The starting design is a minibinder that lays two long helices against a largely helical target, a sequence from the 3-ketoacyl-(acyl-carrier-protein) reductase of Rhodobacterales. All structures and effects on binding described here are computed by a model, and none is measured.

Target sequence: MEHPSLHDRLEALGHKIHAAEKRLREESHLFHDKAHLTSQELKARYARLQARLNGESADAEANGNHVTDLERSVQQWLESIDPSHVGSN

Starting design: SEELRRRIYEEIERRVSRSIARKMRRMRRRIGRRARRKEKEGPSEESYLELQTMMISGYRRIWEDAKRMVRELEAEHPEELEEEEA

Predicted starting complex, target first:
Amino acid sequence: MEHPSLHDRLEALGHKIHAAEKRLREESHLFHDKAHLTSQELKARYARLQARLNGESADAEANGNHVTDLERSVQQWLESIDPSHVGSN
Amino acid sequence: SEELRRRIYEEIERRVSRSIARKMRRMRRRIGRRARRKEKEGPSEESYLELQTMMISGYRRIWEDAKRMVRELEAEHPEELEEEEA
Repeated sequence: MEHPSLHDRLEALGHKIHAAEKRLREESHLFHDKAHLTSQELKARYARLQARLNGESADAEANGNHVTDLERSVQQWLESIDPSHVGSN
Repeated sequence: SEELRRRIYEEIERRVSRSIARKMRRMRRRIGRRARRKEKEGPSEESYLELQTMMISGYRRIWEDAKRMVRELEAEHPEELEEEEA
């Protein structure tokens, strides 16, 4: 497939960000009602969050002034924050 | 002039990418400091979700700004992006 326009790529990721925002709000509601993470699971999630903030995202910035690399970085993060996502392989 | 149009879009993408990268770096530093403080104080499910919400809101704002920036930059080249033979 040829490259979609910059506008189309920004719109597409924008929709994914909105969907993730809705999902996160719904999961915050479930947090208060049902699901609990163990201390170990929380520590692992914090570690992955810190690694993203310090390392993996820095690599994407260093390698690309291209929106594609920035898009991939955000997409990967969005997939990583889905606690019950079945399709995140 | 097809080449000129192509170069204009390439420049727009470069500028938009730099803006996104700069804003993402700023956001990550801010959120990273908060995350380190929360981890030292004792991580909780609530604080983890708060950090994720901050990141999502930040990405949303950055992407909306980027879309606006694309439109503004395209508007600076109306004739070049609608090539006509003179």

The binder's first helix runs past target V67, L70, L53 and Y46. Its second helix covers a mostly hydrophobic stretch that includes target F31, W77, I17 and L10. Mutations always refer to the binder, and each mutant is built on and compared with the best design so far.

The first mutant combines M24F and E45K. Binder M24 rests on target L70 and V74, while E45 lies against target F31, H36, L37 and L42 and hydrogen-bonds to the L37 backbone. Predicted binding is weaker. F24 keeps only L70, and K45 only F31, now with a backbone hydrogen bond. Thinner packing at either position could be responsible.

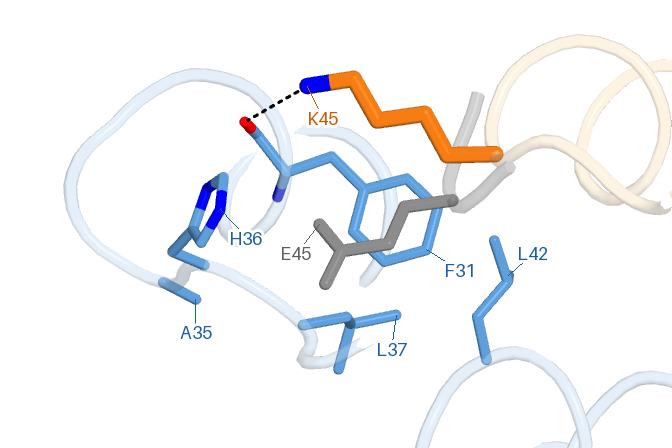
E45K beside target F31, H36, L37 and L42, with the old side chain in gray, the new one in orange and target residues in blue. The close-ups each come from a single predicted structure, whose polar contacts are dashed; only those that persist from model to model count as bonds in the text.

M24F is next paired with R25K, replacing an arginine that packs against target E61 and forms a salt bridge with it. This mutant ranks worse. F24 reaches both L70 and V74 this time, and K25 keeps the bridge without the packing. Binder R28 loses its hydrogen bond to target S57 in both phenylalanine mutants, so the ring may disturb its neighbors.

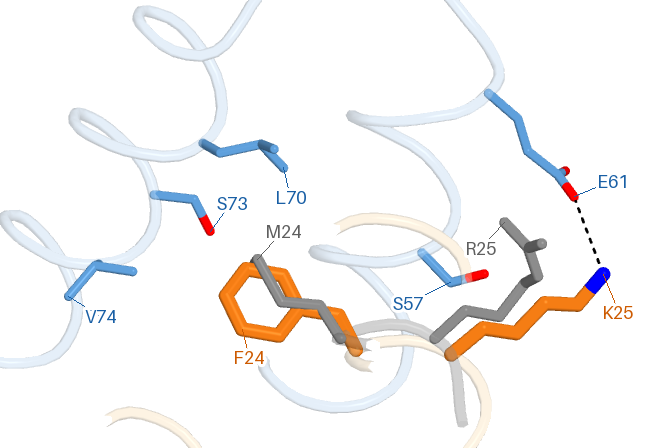
M24F and R25K with target S57, E61, L70 and V74.

S17D and I56V alter both helices. Binder S17 touches target H66 and hydrogen-bonds to the backbone of N65 and V67. Binder I56 sits among target A20, E21, L24, W77, L78 and I81. Predicted binding is much stronger, and both mutations are carried forward.

D17 hydrogen-bonds to the target backbone at H66 and V67 and to the H66 side chain, while binder I20 and A21 settle against H66. Aspartate suits the start of a helix, where backbone NH groups lack partners, so it plausibly caps this target helix. The smaller V56 retains E21, L24 and W77, and its share of the gain cannot be separated.

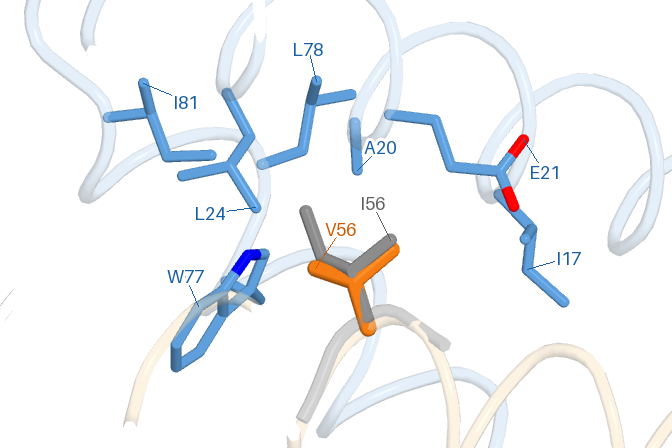
I56V among target A20, E21, L24, W77, L78 and I81.

In M55W with V70T, one mutation replaces a methionine lying on target L49 and W77, and the other a valine that only grazes target L6, H7 and L10. The pair is predicted to destabilize the complex severely. The model cannot place this binder reliably, so there are no contacts to interpret. Tryptophan may be too bulky, or threonine too polar for its leucine neighbors.

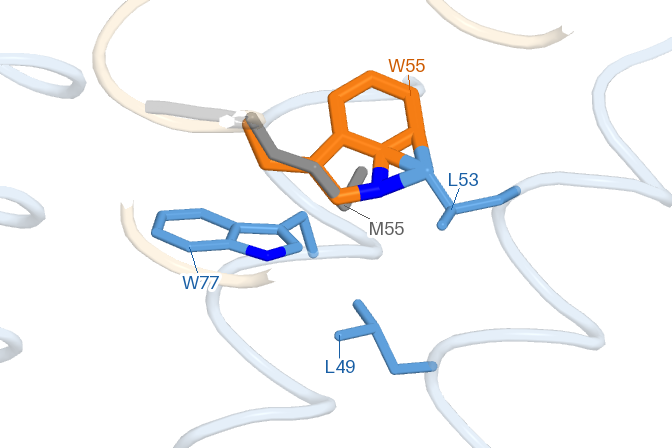
M55W with target L49, L53 and W77.

I31Y and V56R both enlarge side chains. Binder I31 contacts target L53, and V56 contacts target E21, L24 and W77. The mutant ranks far worse. Both new residues keep those partners, but the binder shifts and D17 loses its hydrogen bonds to target H66. The extra bulk may push the binder out of position.

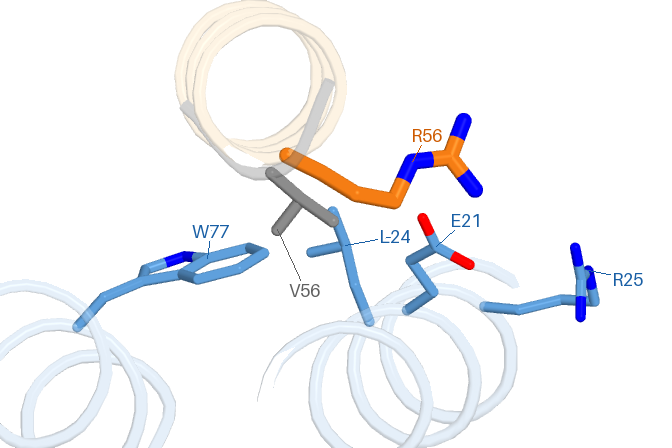
V56R with target E21, L24, R25 and W77.

E45M and V70L come next. Binder E45 now touches target F31, A35 and L37, still bonded to the L37 backbone, and V70 is the valine at the edge of target L6, H7 and L10. The combination is predicted to improve binding and becomes the best design so far. M45 trades the hydrogen bond for packing on F31, A35 and L42, while the longer L70 reaches L6 and H7. Either could help by burying more nonpolar surface.

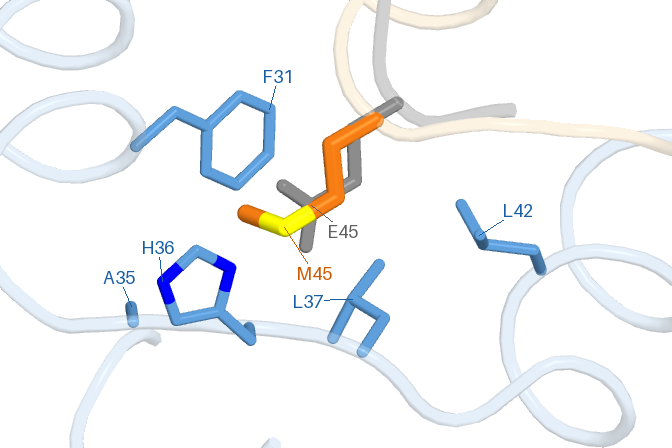
E45M with target F31, A35, L37 and L42.

Y59K is tried with E83V. Binder Y59 nestles among target I17, L70, S73, V74 and W77 and hydrogen-bonds to R52, whereas E83 has no lasting contact with the target. Predicted binding is far weaker, and no dependable arrangement of the complex emerges. Y59K is the likelier cause, since it puts a charge where an aromatic ring filled a largely hydrophobic site.

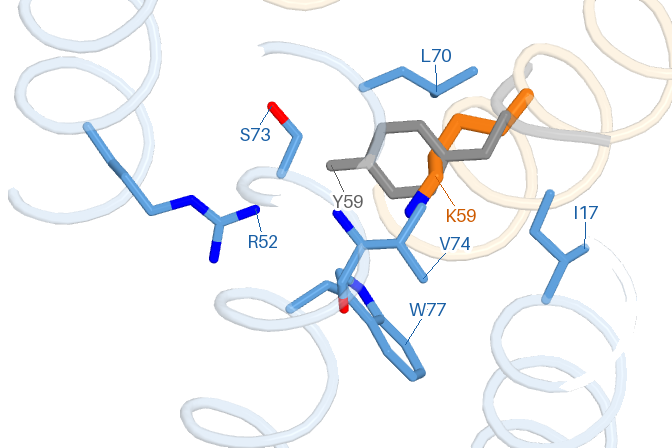
Y59K, overlaid on the earlier design's pose, with target I17, R52, L70, V74 and W77.

Another mutant changes that tyrosine through Y59T and adds D17R, replacing the aspartate bonded to target H66 and V67. It is greatly inferior by the score. T59 keeps only I17 and adds a hydrogen bond to W77. R17 still bonds to the V67 backbone but sits near the like charge of target R9, and binder I20 and A21 leave H66. Both sites appear to suffer.

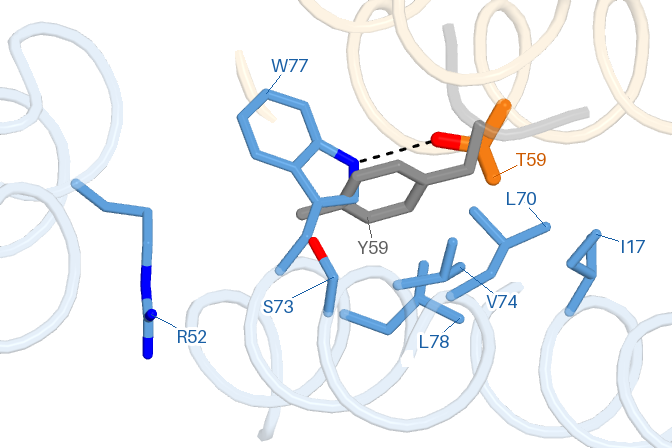
Y59T with target I17, R52, L70, V74 and W77.

D17R also appears with A21Y, so both altered positions start out touching target H66. The pair is predicted to impair binding heavily. R17 ends up against target I81 and D82, and Y21 merely brushes L78. The first helix has left its place on H66, perhaps because neither large side chain fits there.

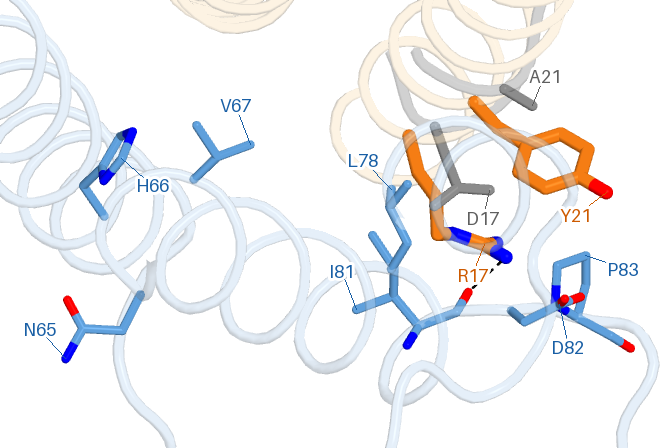
D17R and A21Y with target H66, V67, L78, I81 and D82.

D17T and R28K are milder substitutions. D17 holds target H66 and V67, while binder R28 packs on target L53 and E56, forms salt bridges with E56 and D69, and hydrogen-bonds to S73. This mutant ranks worse. T17 makes only a glancing contact with target T68, and K28 keeps L53, D69 and S73 but loses E56. Threonine does not reproduce the cap, and lysine probably cannot span as many partners as arginine's broad tip.

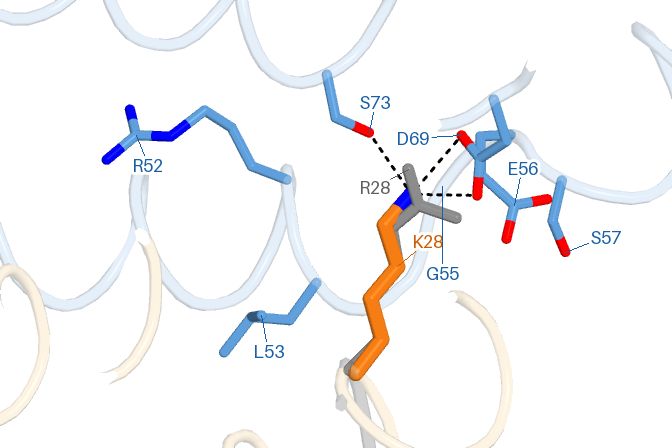
R28K with target L53, E56, D69 and S73.

D17L exchanges the aspartate at target H66 for a nonpolar residue, and the accompanying I62L changes one that scarcely reaches target L70. Predicted binding drops sharply. L62 now packs on target L70, but L17 moves to target T68 and binder I20 and A21 again lose H66. A leucine side chain cannot accept hydrogen bonds, which likely explains the lost anchor.

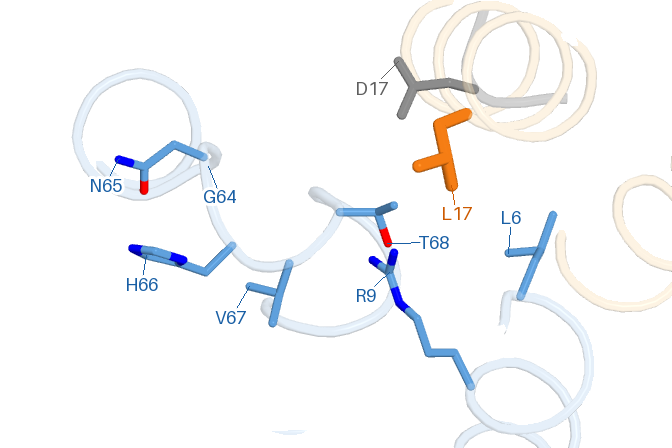
D17L with target H66, V67 and T68.

R28L and K67E each remove a positive charge, one engaged with target E56, D69 and S73, the other on a side chain resting against target L10. Together they are predicted to destabilize the complex. E67 still touches L10, but L28 retains only packing on E56. The missing salt bridges and hydrogen bond are the most evident cost.

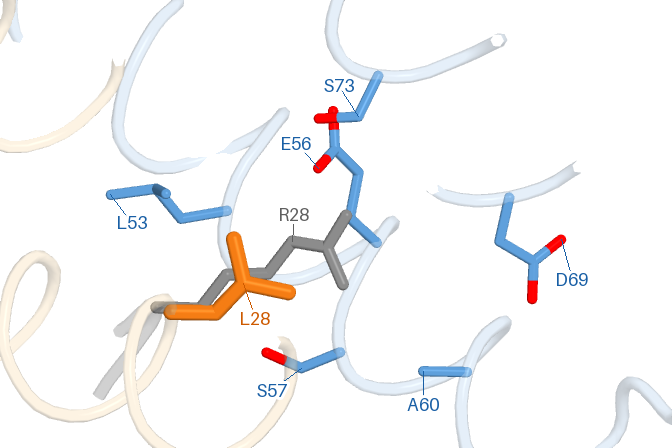
R28L with target L53, E56, D69 and S73.

I20V shortens a residue that contacts target H66, V67 and L70, and Y48R replaces a ring lying on target F31, R45 and Y46. The mutant is inferior by the score. V20 reaches only L70, and D17 loses its bond to the H66 side chain. R48 gains contact with target N89 but gives up F31 and lies near the positive R45. Lost packing and charge repulsion may both contribute.

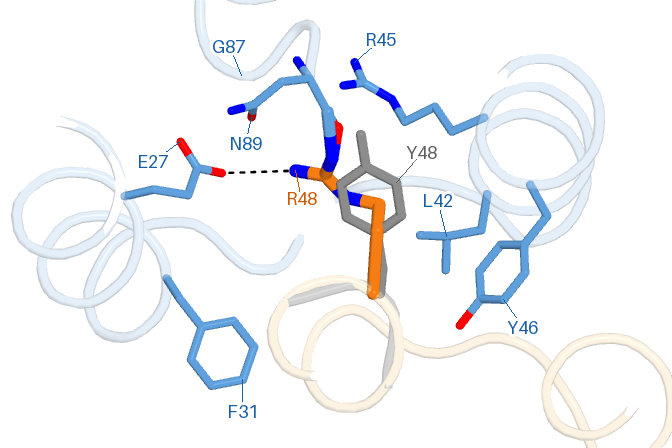
Y48R with target F31, R45, Y46 and N89.

L49A is combined with Q52E. Binder L49 lies on target S28 and F31, and Q52 hydrogen-bonds to target W77 and touches I81. Predicted binding weakens. A49 keeps only F31, while E52 leaves both its partners for target L24, close to the negative E27. A neutral amide seems better suited here, though the shortened leucine could matter as much.

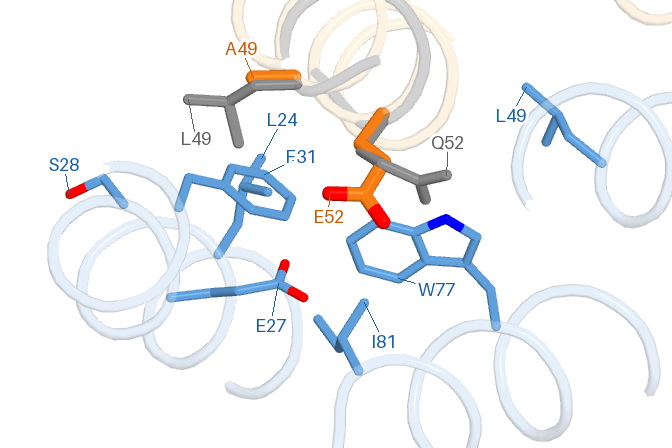
Q52E and L49A with target L24, E27, S28, F31, W77 and I81.

P43L changes the loop proline that sits on target L42, K43 and Y46, and M45E restores glutamate in place of the methionine on target F31, A35 and L42. The result ranks worse. L43 keeps the proline's partners, while E45 packs on F31 and H36 and hydrogen-bonds to H36 and the L37 backbone. These contacts offer no clear explanation, although proline's rigidity may help shape the loop.

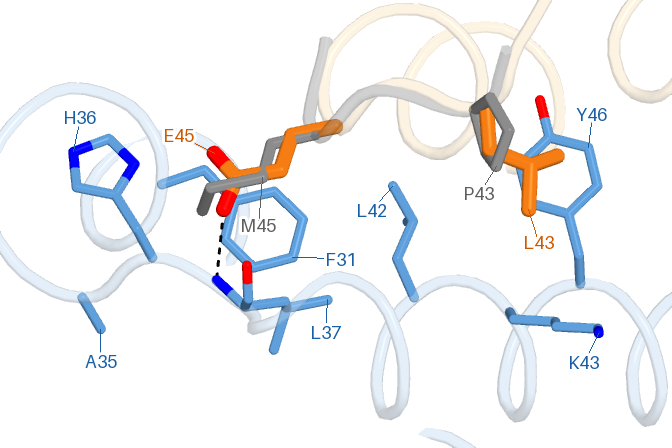
M45E and P43L with target F31, H36, L37, L42, K43 and Y46.

E39D and L51V each trim a side chain. Binder E39 touches target Y46 and hydrogen-bonds to Q50, and L51 packs on target Y46 and L49. Predicted binding is essentially unchanged, and neither mutation is kept. D39 swaps the Q50 bond for a salt bridge with target K43, while V51 only skims its partners. Gains and losses may cancel.

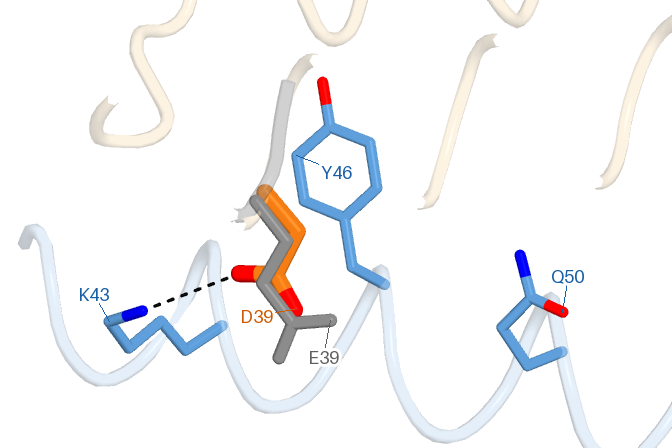
E39D with target K43, Y46 and Q50.

D17S returns the residue at target H66 to serine, and R28K again replaces the arginine bridging target E56 and D69. The complex is predicted to be strongly destabilized. S17 bonds to the target backbone at G64 and H66 but misses V67 and the H66 side-chain bond, and K28 keeps only L53. Both polar anchors seem weakened, although the contacts do not fully explain why this ranks below the threonine version.

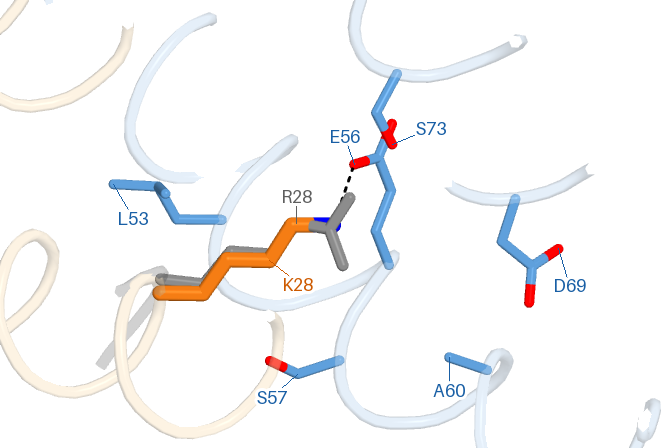
R28K with target L53, E56, D69 and S73.

M45E, which removes the methionine on target F31, A35 and L42, is also paired with S57A, at a position with no persistent target contact. The mutant ranks about the same and is not adopted. E45 packs on F31, H36 and L37 and regains the backbone hydrogen bond, while A57 stays clear of the target. Position 45 apparently accepts either residue, which suggests that V70L supplied much of the earlier gain and P43L much of the earlier loss.

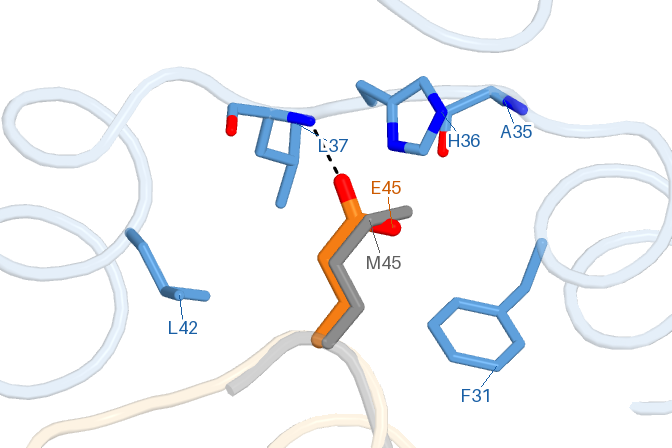
M45E with target F31, A35, H36 and L37.

The best design overall carries S17D, E45M, I56V and V70L. It ranks far better than the start, and the model is confident in its interface.

Final design: SEELRRRIYEEIERRVDRSIARKMRRMRRRIGRRARRKEKEGPSMESYLELQTMMVSGYRRIWEDAKRMLRELEAEHPEELEEEEA

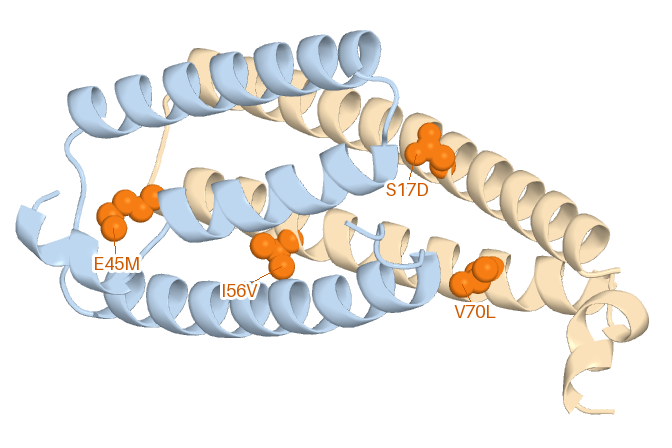
The final complex, with the target in pale blue, the binder in pale orange and side chains that differ from the start as orange spheres.

The predictions favor a binder with polar anchors on its first helix and well-fitted hydrophobic packing along its second, though paired mutations leave individual contributions uncertain. The best-supported choice is aspartate at binder position 17, facing target H66 and V67, with I20 and a small A21 beside it. Arginine is preferred at 28, where it reaches target E56, D69 and S73.

On the second helix, the favored residues are tyrosine at 59 among target I17, V74 and W77, a compact valine at 56, and leucine at 70 against target L6 and H7. Binder Y48 and L49 cover target F31, and a neutral Q52 bonds to target W77. Position 45 tolerates methionine or glutamate, while P43 is best retained. The predictions argue against extra bulk at binder positions 21, 24, 31, 55 and 56, against losing the ring at 59, and against placing like charges near target R9, E27 or R45.